Interviewer: The target is an HTH LytTR-type domain-containing protein from Bacillales: MIEQIKQNYISLIGLKEETTYSLIADDLYYIESVDSKTFIYDENHVYESNKKLYELEKLLESTHFIRISKNLIVNTMYVDHVRALFNGRFEATLTNGEKVIVNRHYAKSFKEKFLK

The starting binder is a nanobody, numbered sequentially along its chain: EVQLVESGGGLVQPGGSLRLSCVGSGRTSRIIAVGWYRQAPGQEPEFLARIRTAAIPLYADSVKGRFTISRDLAKSTVYLQMDYLKPEDTAVYYCNAEVEDDEPDAWGQGTQVTVSS

Here is the predicted structure of the unmutated complex.
């Protein structure tokens, strides 16, 4: 009998309209910093985090998340395709149609995580 | 270089509406997000709303349900629809564009909104 490994997942805490949510990292699309606040996005909703972007980057280092700019961490599970831009940048299109830009300082690490 | 020009400010009565516009020019393909801030005299600037591409807009709690950010990609224009305006909404409203890499944000000149009876 194969033992089922039920749930080895990473969760993040998000706030939305005064409600606290436990968010499964694998369901999340990206995380961004805006006006010194951190926001976590799933397919259809946005939540505020009480953690800084660098703290979330550390918590997610073993996942498919990768930093792609000073203000943005993307989940490569939801990158549908990428298009090379000039100056060493990429445009990544997410499965929900959103587009994000991988700046040149992060392009190498992005390629290593996404294209392997 | 990215240039931003705001318009649409003015005097309005409490409960009224205004639509602000932010027109981008120059290297607008380098813009990754556009947002709105406001600053009243003697106050720190306040973030209001932000939009990336065709994504979920982000709003400050103080304006949720009253303000709506949208964009018209064909015109390189971002709008802020402001409804149910209150006297405390009186401020200079600024458009902001986050630009790729470590380049400084672009800012518009500001447009005055005054809500007064």
């Amino acid at each position: 009998m194969i033992e089922q490994i039920k749930q080895n997942y990473i969760s993040l805490i998000g706030l939305k309209e005064e409600t606290t949510y436990s968010l499964i990292a694998d369901d999340l699309y990206y995380i961004e910093s805006v006006d010194s606040k951190t926001f976590i996005y799933d397919e259809n909703h946005v939540y505020e985090s009480n953690k800084k972007l660098y703290e979330l980057e550390k918590l997610l280092e073993s996942t498919h998340f990768i930093r792609i700019s000073k203000n943005l961490i993307v989940n490569t599970m939801y990158v549908d395709h990428v298009r090379a831009l000039f100056n060493g940048r990429f445009e990544a299109t997410l499965t929900n149609g959103e587009k994000v830009i991988v700046n040149r300082h992060y392009a190498k690490s992005f390629k290593e995580k996404f294209l392997k | 270089e990215v240039q931003l020009v705001e318009s649409g400010g003015g005097l309005v009565q409490p409960g009224g509406s205004l639509r602000l516009s932010c027109v981008g020019s120059g290297r607008t393909s380098r813009i990754i997000a556009v947002g709105w801030y406001r600053q009243a005299p003697g106050q720190e600037p306040e973030f209001l709303a932000r939009i990336r591409t065709a994504a979920i807009p982000l709003y400050a709690d103080s304006v949720k349900g009253r303000f709506t950010i949208s964009r018209d990609l064909a015109k390189s224009t971002v709008y802020l629809q402001m409804d149910y305006l209150k006297p405390e909404d009186t401020a200079v409203y600024y458009c902001n564009a986050e630009v790729e890499d470590d380049e400084p944000d672009a800012w518009g000149q500001g447009t005055q909104v005054t809500v007064s009876s």

Designer: All structures and binding outcomes here come from computer prediction, not laboratory measurement.

Interviewer: What does E103F do in the binder's CDR3?

Designer: It leaves predicted binding about level with the starting design, which remains the incumbent. Neither glutamate nor phenylalanine makes a lasting target contact here.

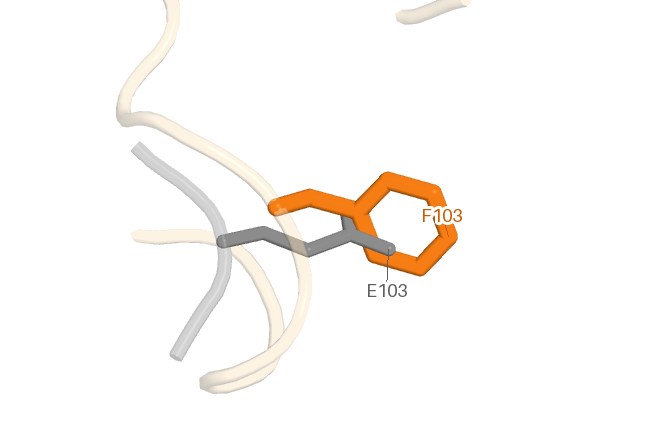
E103F has no target residue near enough to draw; close-ups show old side chains in gray, new ones in orange and target residues in blue. Each close-up shows one of several predicted models, with close polar atoms joined by dashes; the text counts only contacts that most of the models share.

Interviewer: And R50L+L58V, in CDR2?

Designer: That mutant comes out behind in the prediction. The binder's R50 forms a salt bridge with target E32 and rests against V34, while its L58 lies against target V34 and F39. The mutant cannot be placed reliably, so the lost charge and the shorter side chain at 58 are both only suspects.

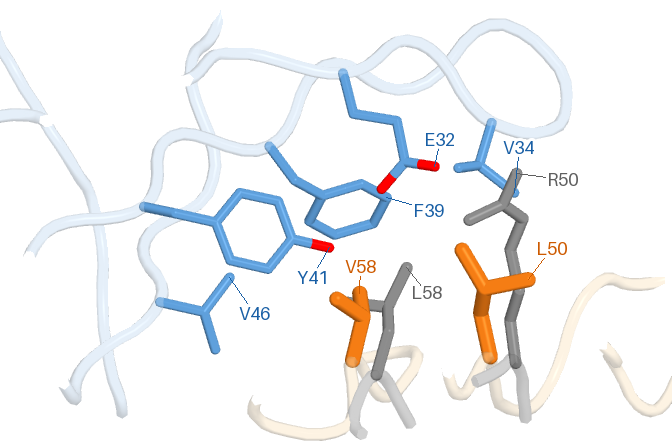
R50L+L58V with target E32, V34 and F39.

Interviewer: What about R50P alone?

Designer: It is a much poorer predicted binder, with no dependable pose. Proline cannot pair with target E32, and it may also distort the binder's strand.

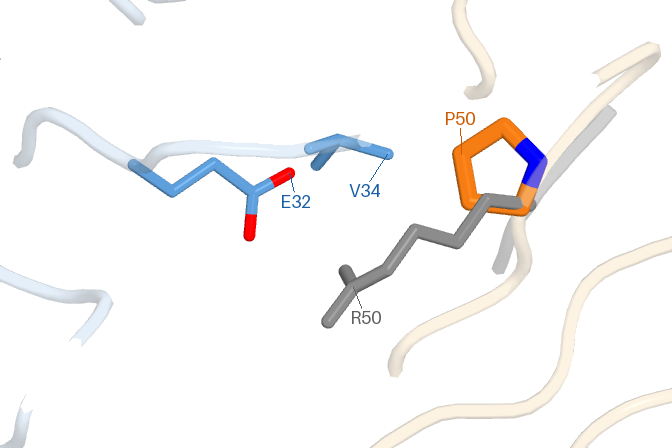
R50P, laid onto the incumbent's pose, with target E32 and V34.

Interviewer: How does I56P+L58M fare?

Designer: It underperforms badly in silico. In the incumbent, binder I56 nestles against target Y41, N44 and H45, near the patch that L58 covers. The mutant's placement is uncertain. Proline may bend CDR2, or flexible methionine may fit less snugly than leucine.

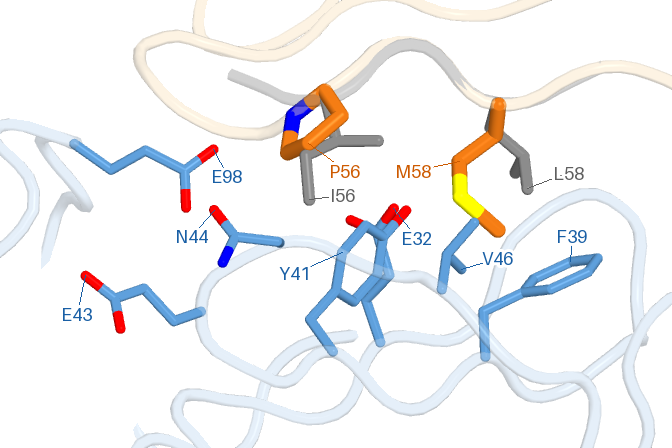
I56P+L58M, laid onto the incumbent's pose, with target F39, Y41 and N44.

Interviewer: What happens with R30D+E100D, in CDR1 and CDR3?

Designer: It comes out far ahead in the prediction and becomes the incumbent. Binder position 30 has no persistent contact before or after. E100 had a salt bridge with target R89 and lay against R89 and I101, whereas the shorter D100 only grazes R89 and N103. Meanwhile, binder D101 gains contact with target K70, including a hydrogen bond to its backbone. CDR3 may be settling into a better position, though neither mutation can be credited alone.

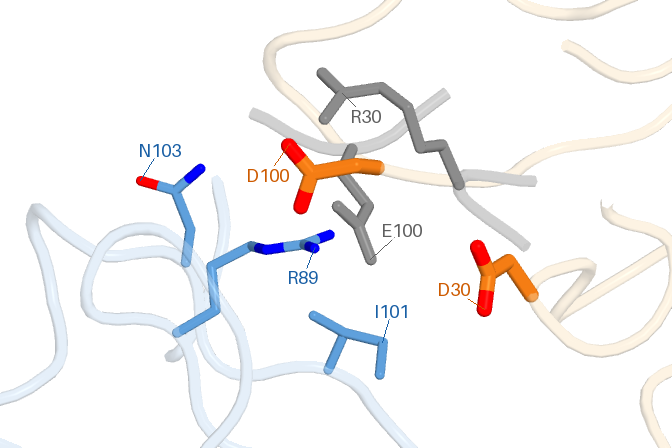
R30D+E100D with target R89, I101 and N103.

Interviewer: On that background, what about R50I+L58F?

Designer: This is expected to be a far weaker binder, and its pose is unresolved. Isoleucine cannot replace the salt bridge to target E32, and phenylalanine may crowd V34 and F39. Every replacement of binder R50 so far loses ground, consistent with a need for its charge.

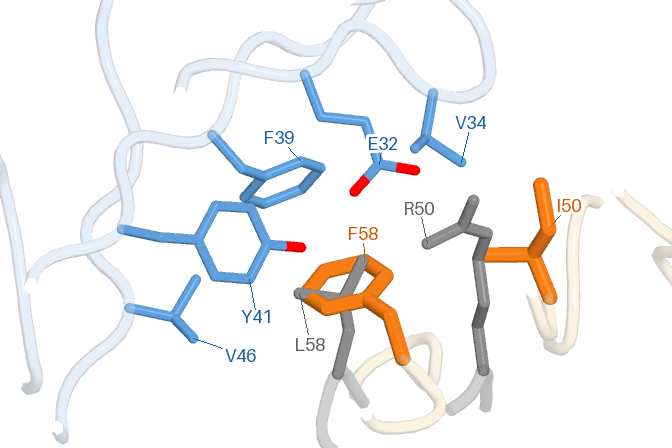
R50I+L58F with target E32, V34 and F39.

Interviewer: And D101H?

Designer: It falls far behind in the prediction. Binder D101 sits against target S69, K70 and N103, hydrogen bonding to the K70 backbone. Histidine instead contacts and hydrogen bonds to target R89. Binder D100 picks up contact with target I101, but binder D102 loses the salt bridge it makes to target R104. The new contacts apparently cannot make up for displacing the loop.

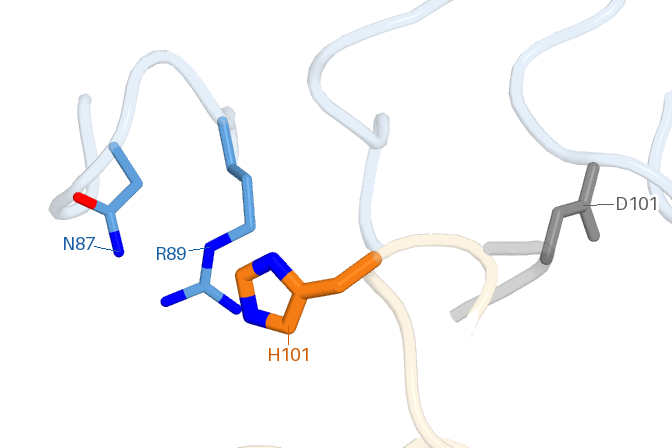
D101H, with the old binder laid onto the new pose, beside target N87 and R89.

Interviewer: What comes of R52H+D101E?

Designer: A much poorer predicted binder. In CDR2, histidine keeps R52's contact with target L72 but loses its salt bridge to E32. Binder E101 keeps the aspartate's contacts and adds a hydrogen bond to target N103. The missing bridge is the visible suspect, although the longer acid could also carry a cost.

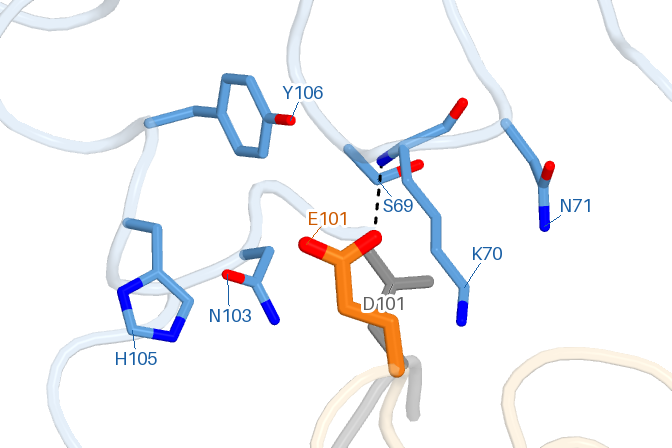
The D101E mutation with target S69, K70 and N103.

Interviewer: How about I32T+L58A?

Designer: It underperforms in silico. In CDR1, threonine still touches target I101, as isoleucine did. Alanine at 58 keeps target F39 but no longer reaches V34. The binder's framework adds contacts, Y37 with target D35 and F47 with target F39, yet these may not compensate for the thinner hydrophobic packing.

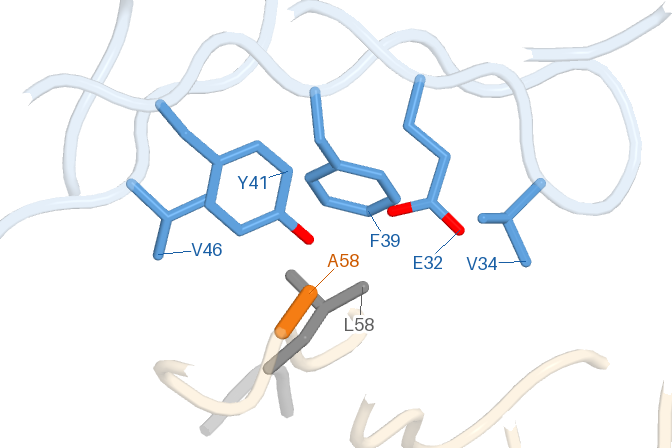
The L58A mutation with target V34 and F39.

Interviewer: And R52Y+D102N?

Designer: Expect a far weaker binder, with no trustworthy pose. The mutations remove the charges behind binder R52's salt bridge to target E32 and binder D102's to target R104. Either loss could be responsible.

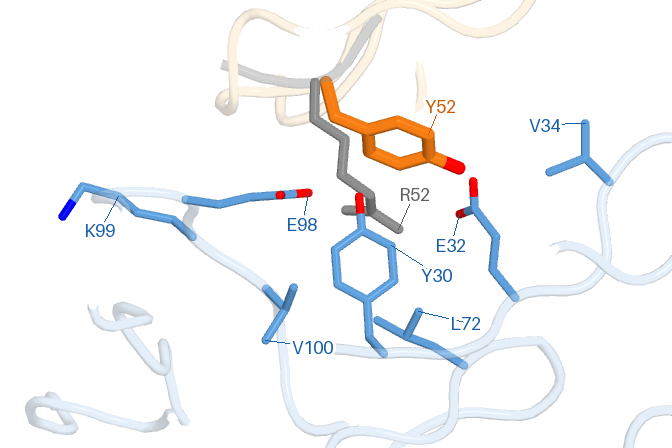
The R52Y mutation, laid onto the incumbent's pose, with target Y30, E32 and L72.

Interviewer: What does D102Q do by itself?

Designer: It comes out well behind in the prediction, by a large margin. The neutral glutamine loses the salt bridge to target R104 and finds no stable partner. Its neighbor, binder D101, also lets go of target S69 and K70, including the backbone hydrogen bond. This suggests that D102 helps hold that stretch of CDR3 in place.

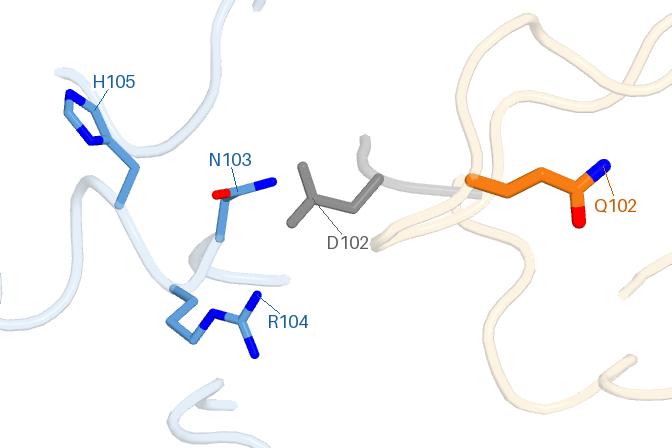
D102Q with target N103, R104 and H105.

Interviewer: What about I32D?

Designer: It outperforms the incumbent in silico and replaces it. Aspartate still lies against target I101, and the backbone of binder A54 gains a hydrogen bond to target E98. Swapping a hydrophobic residue for an acid beside isoleucine is not an obvious gain. Nearby target K99 may welcome the charge, but no salt bridge appears, so that is conjecture.

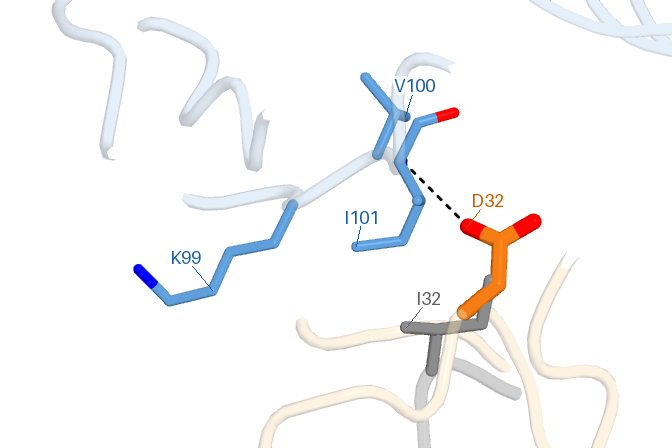
I32D with target K99, V100 and I101.

Interviewer: And S29H+V99M?

Designer: It is a far poorer predicted binder. Binder S29, in CDR1, brushes target R83 and E91, and binder V99, in CDR3, brushes target R89 and I101. Neither larger replacement holds a contact. Binder A55 takes over from A54 against target E98, and A54's hydrogen bond disappears, as does one from binder D102 to target N103. Added bulk at the rim may shift the loops.

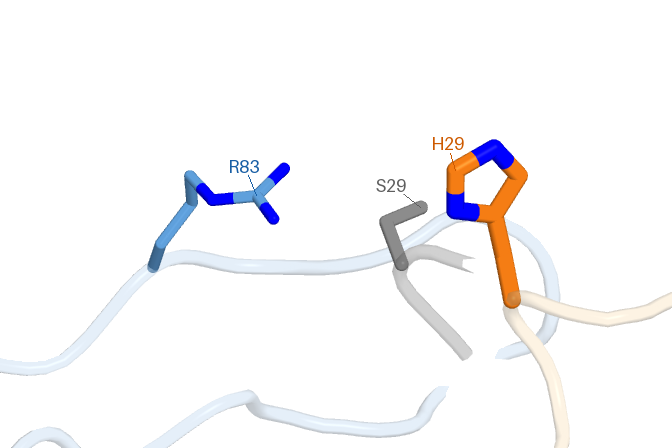
The S29H mutation with target R83.

Interviewer: How does S29Q+D101W do?

Designer: It trails far behind in the prediction, without a reliable pose. Glutamine replaces a serine with only glancing contacts, while tryptophan is probably too large for aspartate's place against target S69, K70 and N103. Their effects cannot be separated.

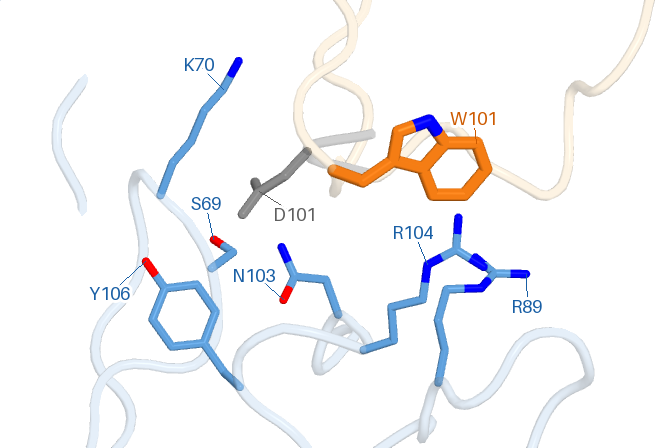
The D101W mutation with target S69, K70 and N103.

Interviewer: What about A54G+D102E?

Designer: It is expected to be a weaker binder. Glycine gives up alanine's packing and backbone hydrogen bond with target E98, only skimming G97 and E98. Glutamate rests against target H105, losing aspartate's links to N103 and R104. Binder T53 now bonds backbone to backbone with target K99, binder A55 meets E98, and binder V99's backbone bonds to target R89, but these apparently do not offset the losses.

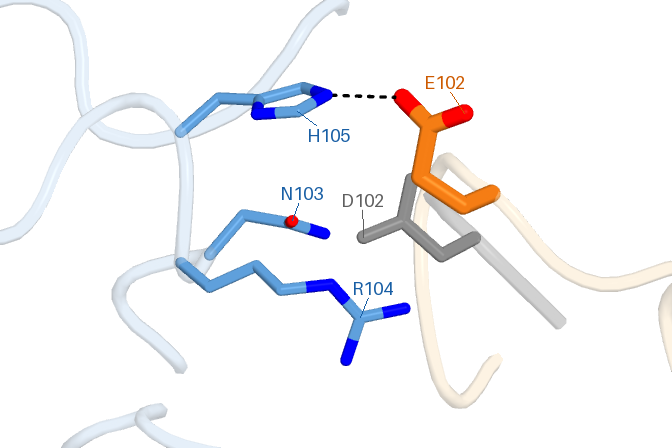
The D102E mutation with target N103, R104 and H105.

Interviewer: And D32L+A54G?

Designer: It underperforms severely in silico. Leucine keeps the contact with target I101, while G54 hardly reaches target E98, which binder A55 now touches. Binder T53 loses its packing and hydrogen bond with target K99, and binder R52 leaves target Y30. CDR2 seems to loosen, though either mutation could be the cause.

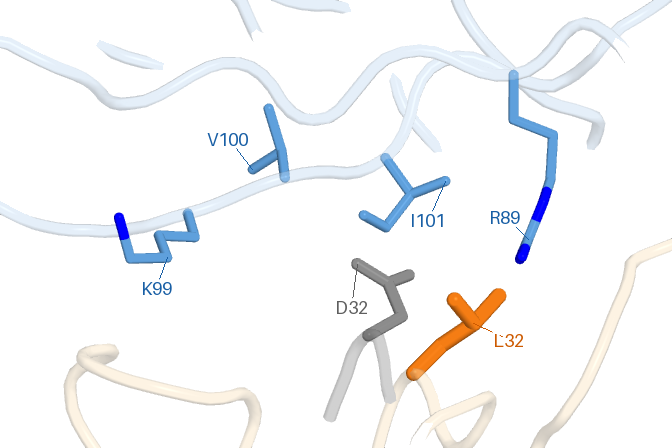
The D32L mutation with target K99, V100 and I101.

Interviewer: What happens with A54G+A55G?

Designer: It comes out ahead in the prediction and is the new incumbent. G54 again surrenders the hydrogen bond to target E98. Both glycines touch that residue only lightly, where A55 had no regular contact, and binder R52 leaves target Y30. However, binder T53 trades its earlier hydrogen bond to target K99 for a backbone-to-backbone one, and binder D100 gains a salt bridge with target R89. Paired glycines may let the turn relax. Since A54G also appears in mutants that fall behind, its effect cannot be judged apart from its partner.

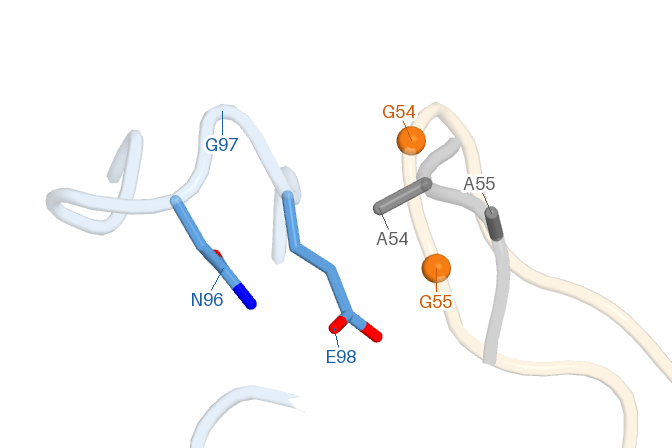
A54G+A55G with target N96, G97 and E98.

Interviewer: And I31L+D102E?

Designer: Predicted binding is essentially unchanged, so the incumbent stays. In CDR1, leucine just reaches target I101, where isoleucine had no settled contact. Glutamate keeps the hydrogen bond to target H105 and leans on it, but loses R104. Binder D100 also loses its salt bridge to target R89. New contacts from binder D30 to target L85 and from binder V99's backbone to R89 may compensate, so the R104 bridge does not look indispensable.

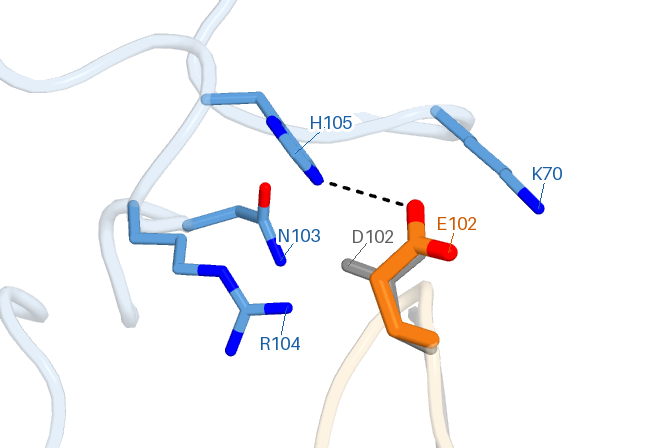
The D102E mutation with target N103, R104 and H105.

Interviewer: Which design is best overall?

Designer: The one carrying R30D+I32D+A54G+A55G+E100D. It is a far better predicted binder than the start, with a confidently modelled interface.

Its sequence is: EVQLVESGGGLVQPGGSLRLSCVGSGRTSDIDAVGWYRQAPGQEPEFLARIRTGGIPLYADSVKGRFTISRDLAKSTVYLQMDYLKPEDTAVYYCNAEVDDDEPDAWGQGTQVTVSS

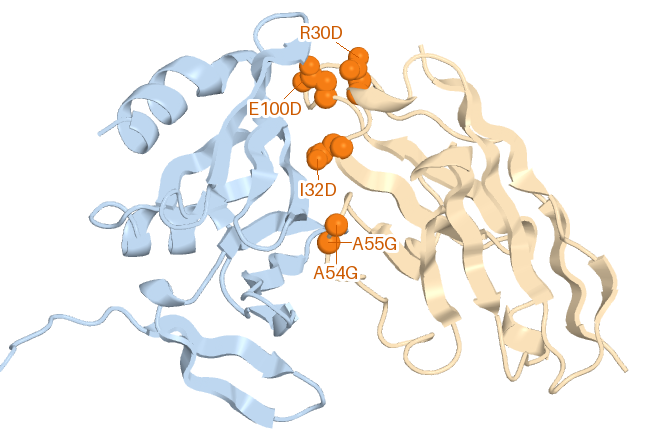
The final complex, with the target pale blue, the binder pale orange and side chains that differ from the start as orange spheres.

Interviewer: What does this target want from a binder?

Designer: The predictions favor arginines at binder positions 50 and 52, both paired with target E32. Hydrophobic side chains flank them: F47 against target V34 and D35, L58 against V34 and F39, and I56 against Y41, N44 and H45. Binder T53 bonds to the target's backbone at K99, followed by a glycine pair at 54 and 55. In CDR1, aspartate is favored at 32, beside target I101, while R27 rests on target F86.

In CDR3, the predictions favor short acids: D100 for target R89 and N103, D101 for S69, K70 and N103, and D102 for R104 and H105. Glutamate at 102 is tolerated in one pairing but loses the R104 bridge.

They disfavor replacing either CDR2 arginine, proline at 50 or 56, substitutes for L58, aromatic rings at 101, neutral amides at 102, and extra bulk at 29 or 99. Much of that evidence comes from paired mutations, so the clearest individual warnings are R50P, D101H and D102Q.